The starting design is a nanobody that rests against a mostly helical surface of its target, a DUF6626 family protein from Alteromonadales. Nothing here was measured: the structures and outcomes all come from structure prediction.

Target sequence: MQLQDVYAQLKSMNLCKSKYQFSSEFLGMSKGYYSSVVLTRNDKPSICVLSILEYTLKVLASANNGSKNMIAFGSQNKLLWLAEQVRFLIDENCRSRKRKVYSF

Starting nanobody, numbered sequentially rather than by an antibody scheme: EVQLVESGGGLVQPGGSLRLSCTTSTSILSFLLMGWYRQAPGKQRELVASILRLGLRNYADSMKGRFTISRDNARNTVFLEMNNLTTEDTAVYYCNAIGESSRGEPEHYWGQGTQVTVSS

This is the structural model for those sequences.
């Protein structure tokens, strides 16, 4: 799953309305970051940007707790699954960098 | 440590309006998400509205158009403006804030709730 898939899912769930809101509210970057840097320039987001996204998805999932005593917007399971996909992207980036960590 | 204090509840006639306030003991910007929930007797607690740190708002479908969530960062306060109230809006209204624990997991903070009663 790519970052564009995360955006599309959030938009289909009505949790994000625009690429500007995705950049600022979910990625913690300037309003133009997603469209210009990610989509147009095809630059990979940093681990820090992906970590902010993962956390934001976990926050939304916790607000959408599926317990019998709490009803919230969106699917908690889908939001947790999206956060897991972002964690997977972070882990892949960390694996590609481990040669530097272990070089002595 | 983190305390949320709701106010503005009370008795109101059908068609009336109320404005709820929730003041935090810490900077409101430290919370990624704040929101209002409500629970009527015998019912599940349900999300009414939420606001992300930079102002992205979401509403439950049944509240859309009647309720407005807003925030005042300088006063560390989030508001719920409720209009055209009906007896079905009678509930305890809870403020919620979601911050980060020392372990990086979402941590919920709740107020004690404020009663809203809509009755003629």
């Amino acid at each position: 799953m790519q970052l564009q898939d995360v955006y599309a899912q959030l938009k289909s769930m009505n949790l994000c309305k625009s690429k500007y809101q995705f950049s600022s509210e979910f990625l913690g970057m300037s309003k133009g970051y997603y469209s210009s840097v990610v989509l147009t320039r095809n630059d990979k987001p940093s681990i820090c940007v992906l970590s902010i996204l993962e956390y934001t998805l976990k926050v939304l999932a916790s607000a959408n707790n599926g317990s019998k005593n709490m009803i919230a917007f969106g699917s908690q399971n889908k939001l947790l699954w999206l956060a897991e996909q972002v964690r997977f992207l972070i882990d892949e980036n960390c694996r590609s960098r481990k040669r530097k960590v272990y070089s002595f | 440590e983190v305390q949320l204090v709701e106010s503005g509840g009370g008795l109101v006639q059908p068609g009336g309006s109320l404005r709820l306030s929730c003041t935090t003991s810490t900077s409101i910007l430290s919370f990624l998400l704040m929101g209002w929930y409500r629970q009527a007797p015998g019912k599940q607690r349900e999300l009414v509205a939420s606001i992300l740190r930079l102002g992205l708002r979401n509403y439950a479908d049944s509240m859309k158009g009647r309720f407005t969530i807003s925030r005042d960062n300088a006063r560390n306060t989030v508001f719920l403006e409720m209009n055209n109230l009906t007896t079905e809006d009678t509930a305890v209204y809870y403020c919620n804030a979601i911050g980060e624990s020392s372990r990086g997991e979402p941590e919920h903070y709740w107020g004690q709730g404020t009663q809203v009663t809509v009755s003629s």

CDR2 lies against target Glu25 and Phe26, hydrogen bonding to the glutamate through its backbone. CDR1 and CDR3 cover the target helix running from Tyr55 to Ala63. Each variant makes substitutions in the incumbent, the best nanobody so far, and is compared with it.

What follows from changing glycine 55 to lysine and histidine 108 to asparagine? The glycine's backbone bonds to target Glu25, while the histidine packs against and hydrogen bonds to target Ser62.

Result: A large predicted loss, with no reliable pose. The CDR2 turn may need glycine's flexibility, or asparagine may be too short to replace histidine.

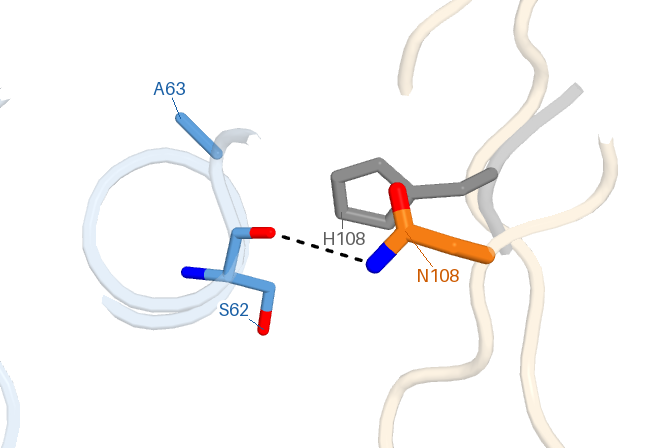
Histidine 108 to asparagine near target Ser62 and Ala63, with the old side chain gray, the new one orange and target residues blue. Dashes in these pictures mark polar contacts in a single prediction; only those that persist from model to model count as bonds in the text.

How about leucine 32 to histidine with leucine 52 to arginine? Leu32 touches target Tyr55, Thr56 and Val59, and Leu52 touches target Glu25 and Phe26.

Result: The modelled interface deteriorates and its placement becomes uncertain. Arginine's charge may sit poorly beside the target's phenylalanine.

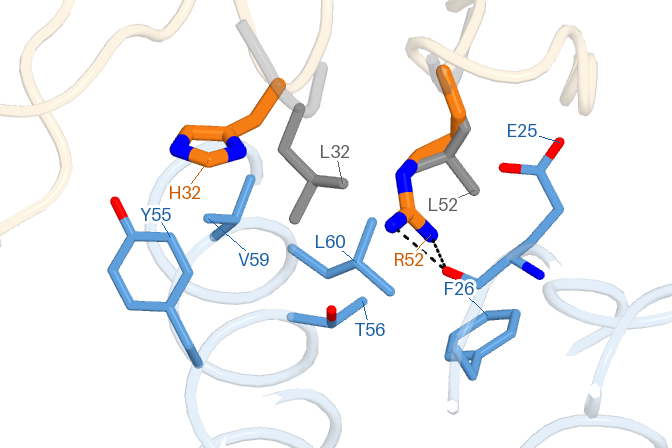
Leucine 32 to histidine and leucine 52 to arginine, with target Glu25, Phe26, Tyr55 and Val59.

What do isoleucine 98 to threonine and glutamate 100 to tyrosine do? The isoleucine packs against target Val59 and Ala63; the glutamate lies against target Tyr55 and bonds to it through the backbone.

Result: The predicted loss is large, leaving no dependable pose. Smaller, polar threonine may cover that nonpolar patch poorly, though the tyrosine could also be responsible.

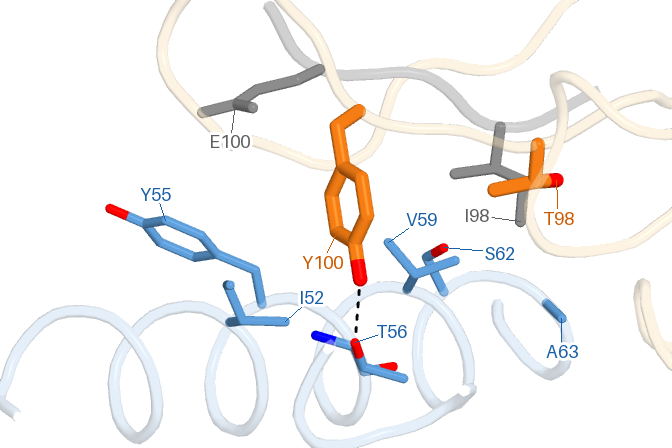
Isoleucine 98 to threonine and glutamate 100 to tyrosine, with target Tyr55, Val59 and Ala63.

How does leucine 52 to isoleucine fare alongside glycine 99 to aspartate? Leu52 meets target Glu25 and Phe26, and Gly99 makes a backbone hydrogen bond to target Tyr55.

Result: The modelled interface deteriorates sharply and cannot be placed with confidence. Isoleucine keeps leucine's greasy character, so the new charge in CDR3 seems the likelier cause.

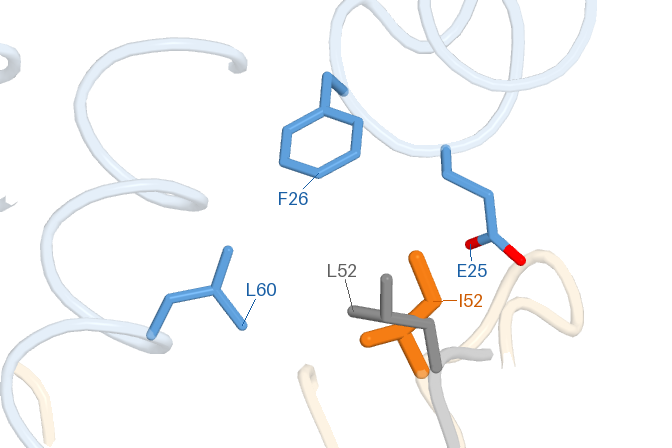
Leucine 52 to isoleucine, overlaid on the earlier pose, with target Glu25, Phe26 and Leu60.

Now take leucine 56 to tryptophan and glycine 99 to glutamine. The leucine packs against target Glu25 and Phe26, and the glycine bonds to target Tyr55. What happens?

Result: A large predicted loss, without a trustworthy pose. Both substitutions add bulk, which may crowd the loops where their backbones approach the target.

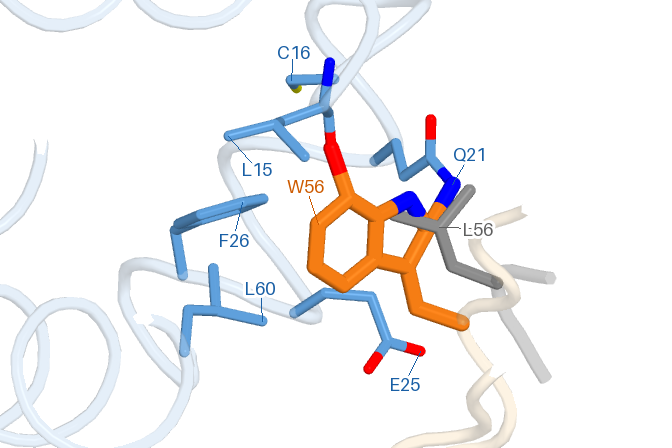
Leucine 56 to tryptophan, with target Gln21, Glu25 and Phe26.

At the same contacts, what about leucine 56 to asparagine and glycine 99 to methionine?

Result: The modelled interface deteriorates badly, its pose unresolved. Charged, polar and nonpolar replacements for Gly99 have all accompanied losses, suggesting little room for a side chain, though none was tried alone.

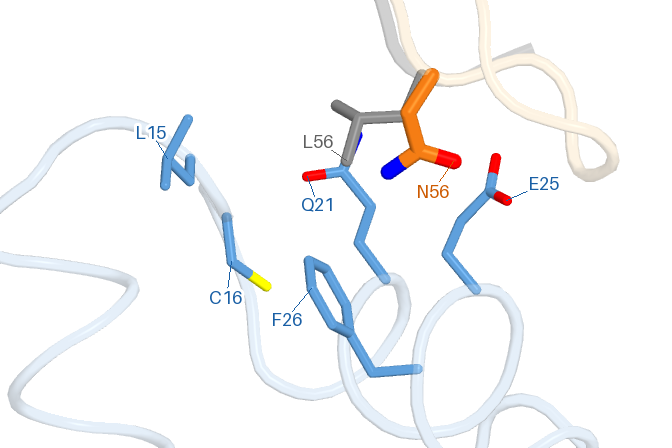
Leucine 56 to asparagine, overlaid on the earlier pose, with target Gln21, Glu25 and Phe26.

What comes of isoleucine 98 to phenylalanine, glutamate 100 to phenylalanine and proline 106 to alanine? Between them, these CDR3 residues touch target Tyr55, Lys58, Val59 and Ala63.

Result: The predicted loss is large and no convincing pose emerges. Adding rings while removing a stiffening proline may reshape the loop.

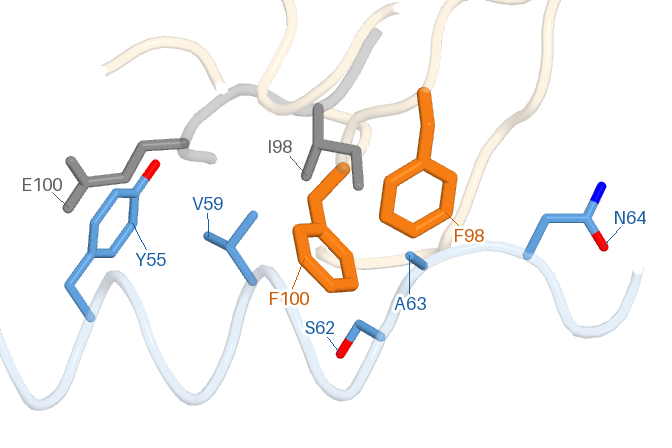
Isoleucine 98 and glutamate 100 each to phenylalanine, with target Tyr55, Val59 and Ala63.

How does the design respond to leucine 52 to serine and glycine 55 to arginine? Both old residues contact target Glu25, and the leucine also reaches target Phe26.

Result: The modelled interface deteriorates greatly, with no settled placement. Serine offers little nonpolar surface, and arginine may strain the turn despite the attractive charge nearby.

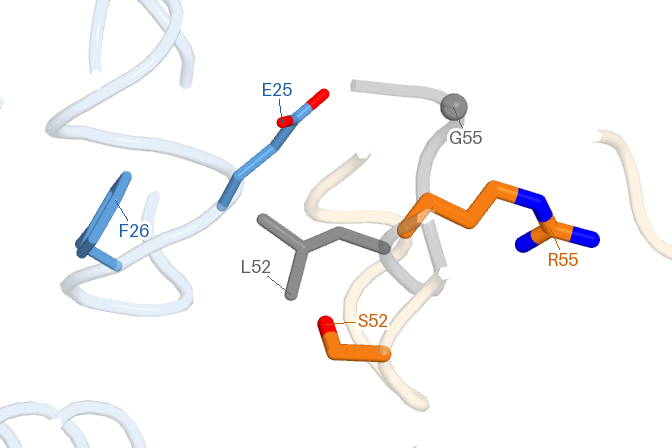
Leucine 52 to serine and glycine 55 to arginine, with target Glu25 and Phe26.

What of leucine 33 to asparagine, leucine 52 to tyrosine and glycine 99 to glutamine? They replace contacts with target Val59, with Glu25 and Phe26, and with Tyr55, respectively.

Result: A large predicted loss, the pose again doubtful. Replacing Gly99 might explain it, so this says little about tyrosine itself.

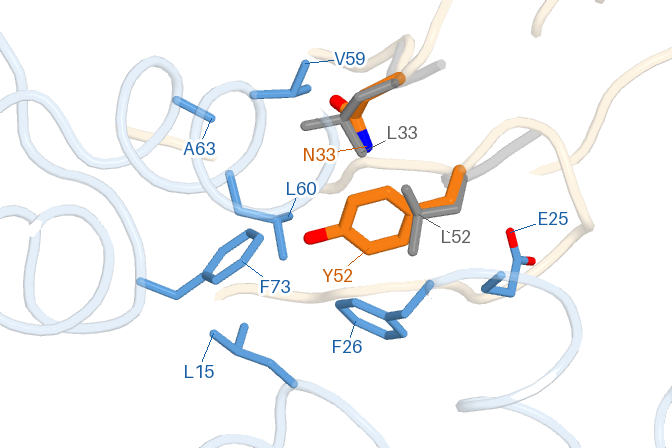
Leucine 52 to tyrosine and leucine 33 to asparagine, overlaid on the earlier pose, with target Phe26, Val59 and Leu60.

What happens with leucine 52 to phenylalanine and glycine 104 to alanine? Leu52 rests on target Glu25 and Phe26, while Gly104 only grazes target Tyr55.

Result: A predicted gain, and this variant becomes the incumbent. Phe52 keeps the old contacts and reaches target Leu60, plausibly filling a hydrophobic patch more fully. Ala104 stays marginal, while binder Gly99 loses its bond to target Tyr55 and Glu100 its packing there.

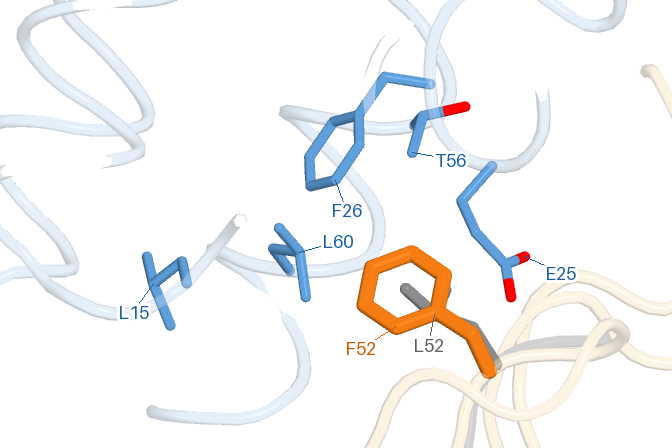
Leucine 52 to phenylalanine, with target Glu25, Phe26 and Leu60.

What is the effect of leucine 32 to alanine with leucine 56 to tyrosine? In the incumbent, Leu32 touches target Tyr55 and Val59, and Leu56 touches target Lys17, Gln21 and Glu25.

Result: The modelled interface holds about level, so the incumbent stays. Ala32 keeps only target Val59; Tyr56 gives up target Lys17 but retains its backbone bond to Glu25. Binder Gly99 regains its bond, while His108 loses one to the target Ser62 backbone. These shifts may cancel.

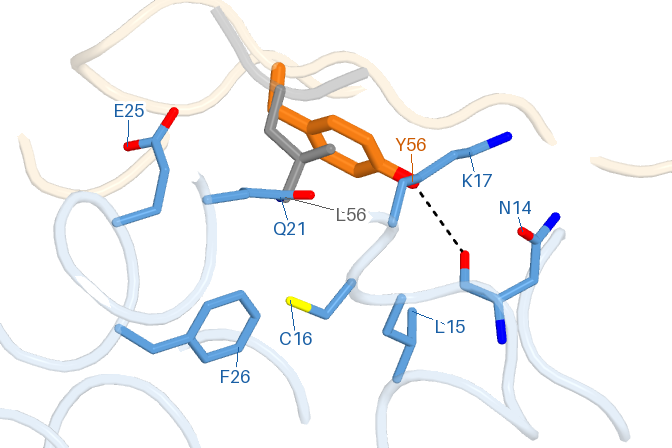
Leucine 56 to tyrosine, with target Lys17, Gln21 and Glu25.

And leucine 32 to glycine with leucine 54 to isoleucine? Leu32 covers target Tyr55 and Val59; Leu54 packs against target Ser24 and Glu25, its backbone bonding to the latter.

Result: The predicted loss is large, with no firm pose. Glycine may loosen CDR1, or isoleucine's branching near the backbone may distort CDR2.

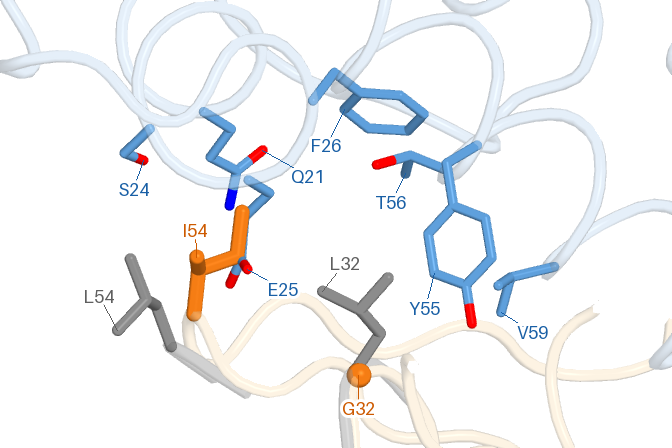
Leucine 54 to isoleucine and leucine 32 to glycine, overlaid on the earlier pose, with target Ser24, Glu25, Tyr55 and Val59.

Where do phenylalanine 52 to glutamine and asparagine 58 to isoleucine lead? The ring touches target Glu25, Phe26 and Leu60, and the asparagine hydrogen bonds to the backbone of target Asn14.

Result: The modelled interface deteriorates severely and its geometry is uncertain. A polar amide probably suits the Phe26 and Leu60 patch poorly, though isoleucine may contribute.

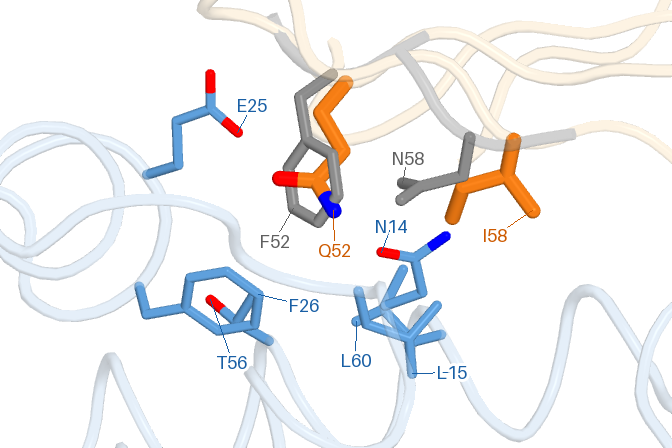
Phenylalanine 52 to glutamine and asparagine 58 to isoleucine, with target Asn14, Phe26 and Leu60.

What about serine 30 to asparagine, arginine 57 to alanine and alanine 104 to glycine? Ser30 has no consistent contact, Arg57 brushes target Lys17, and Ala104 brushes target Tyr55.

Result: The modelled interface improves, making this the incumbent. None of the new residues makes a substantial contact, but binder Gly99 recovers its bond to target Tyr55 and Glu100 its packing. Restoring glycine may relax CDR3, and removing arginine may ease repulsion from target Lys17; neither effect is isolated.

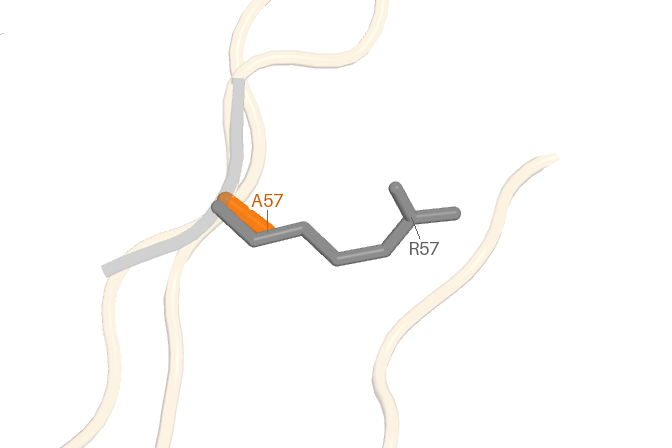
Arginine 57 to alanine, with no target residue close enough to draw.

How do leucine 32 to lysine and phenylalanine 52 to methionine fare? Leu32 touches target Tyr55, Thr56 and Val59, and Phe52 touches target Glu25, Phe26, Thr56 and Leu60.

Result: A predicted gain, and both substitutions are carried forward. Lys32 preserves the packing and adds hydrogen bonds to target Thr56 and the Glu25 backbone. Met52 keeps only target Glu25 and Phe26. Lysine's long stem seems to stand in for leucine, and flexible methionine may leave room for its charged tip.

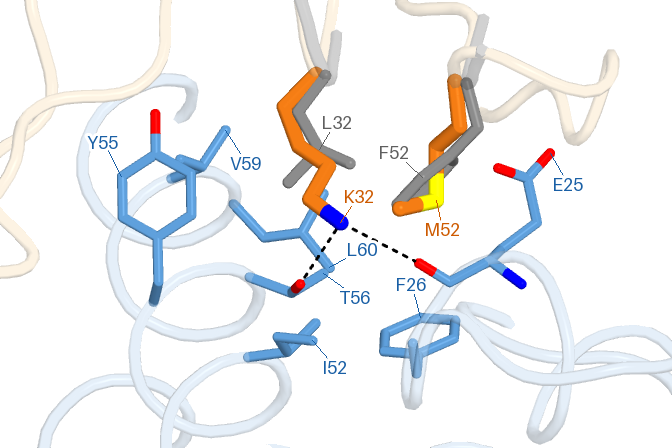
Leucine 32 to lysine and phenylalanine 52 to methionine, with target Glu25, Phe26, Tyr55, Thr56 and Val59.

What do leucine 54 to arginine and asparagine 58 to leucine bring? Leu54 lies against target Ser24 and Glu25, and Asn58 now touches target Leu15.

Result: The prediction is essentially unchanged, and the incumbent stands. Arg54 repeats the leucine's contacts without forming a salt bridge. Leu58 additionally reaches target Phe73, and binder Glu46 meets target Met70; the contacts do not explain why this extra packing brings no gain.

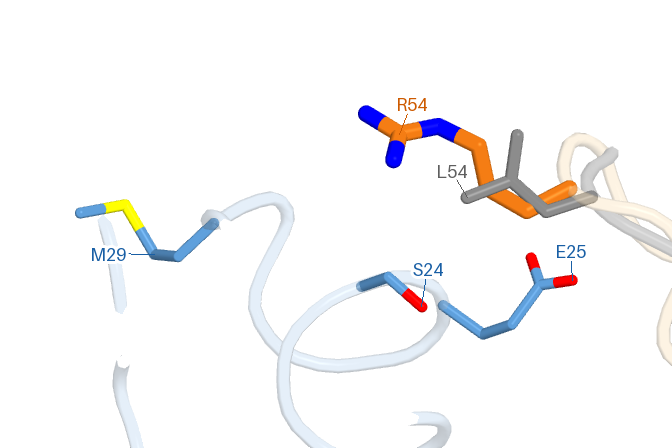
Leucine 54 to arginine, with target Ser24, Glu25 and Met29.

The best design overall carries serine 30 to asparagine, leucine 32 to lysine, leucine 52 to methionine and arginine 57 to alanine. It shows a large predicted gain over the start, with a confidently modelled interface.

Final sequence: EVQLVESGGGLVQPGGSLRLSCTTSTSILNFKLMGWYRQAPGKQRELVASIMRLGLANYADSMKGRFTISRDNARNTVFLEMNNLTTEDTAVYYCNAIGESSRGEPEHYWGQGTQVTVSS

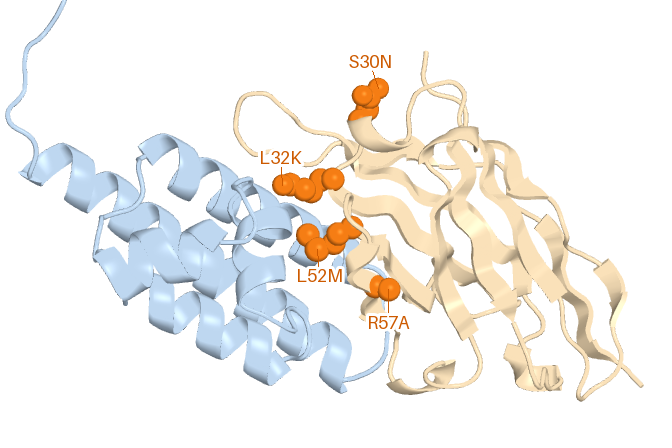
The final complex, with the target pale blue, the binder pale orange and side chains that differ from the start as orange spheres.

What does this target want from a binder? The predictions favor a CDR2 backbone that hydrogen bonds to target Glu25 from binder positions 53 to 56, with methionine or phenylalanine at binder position 52 against target Phe26. At binder position 32 they favor lysine, paired with Met52, combining nonpolar packing with a hydrogen-bonding tip. Binder Leu33, Ile98 and Pro106 supply nonpolar cover for target Val59, while Glu100 meets target Tyr55 and His108 meets target Ser62. Binder positions 54, 56 and 58 tolerate some substitutions.

The predictions argue against replacing binder Gly55 or Gly99, putting polar residues at position 52, or placing aromatic rings at 98 and 100. Because every variant combined substitutions, each of these preferences remains an inference.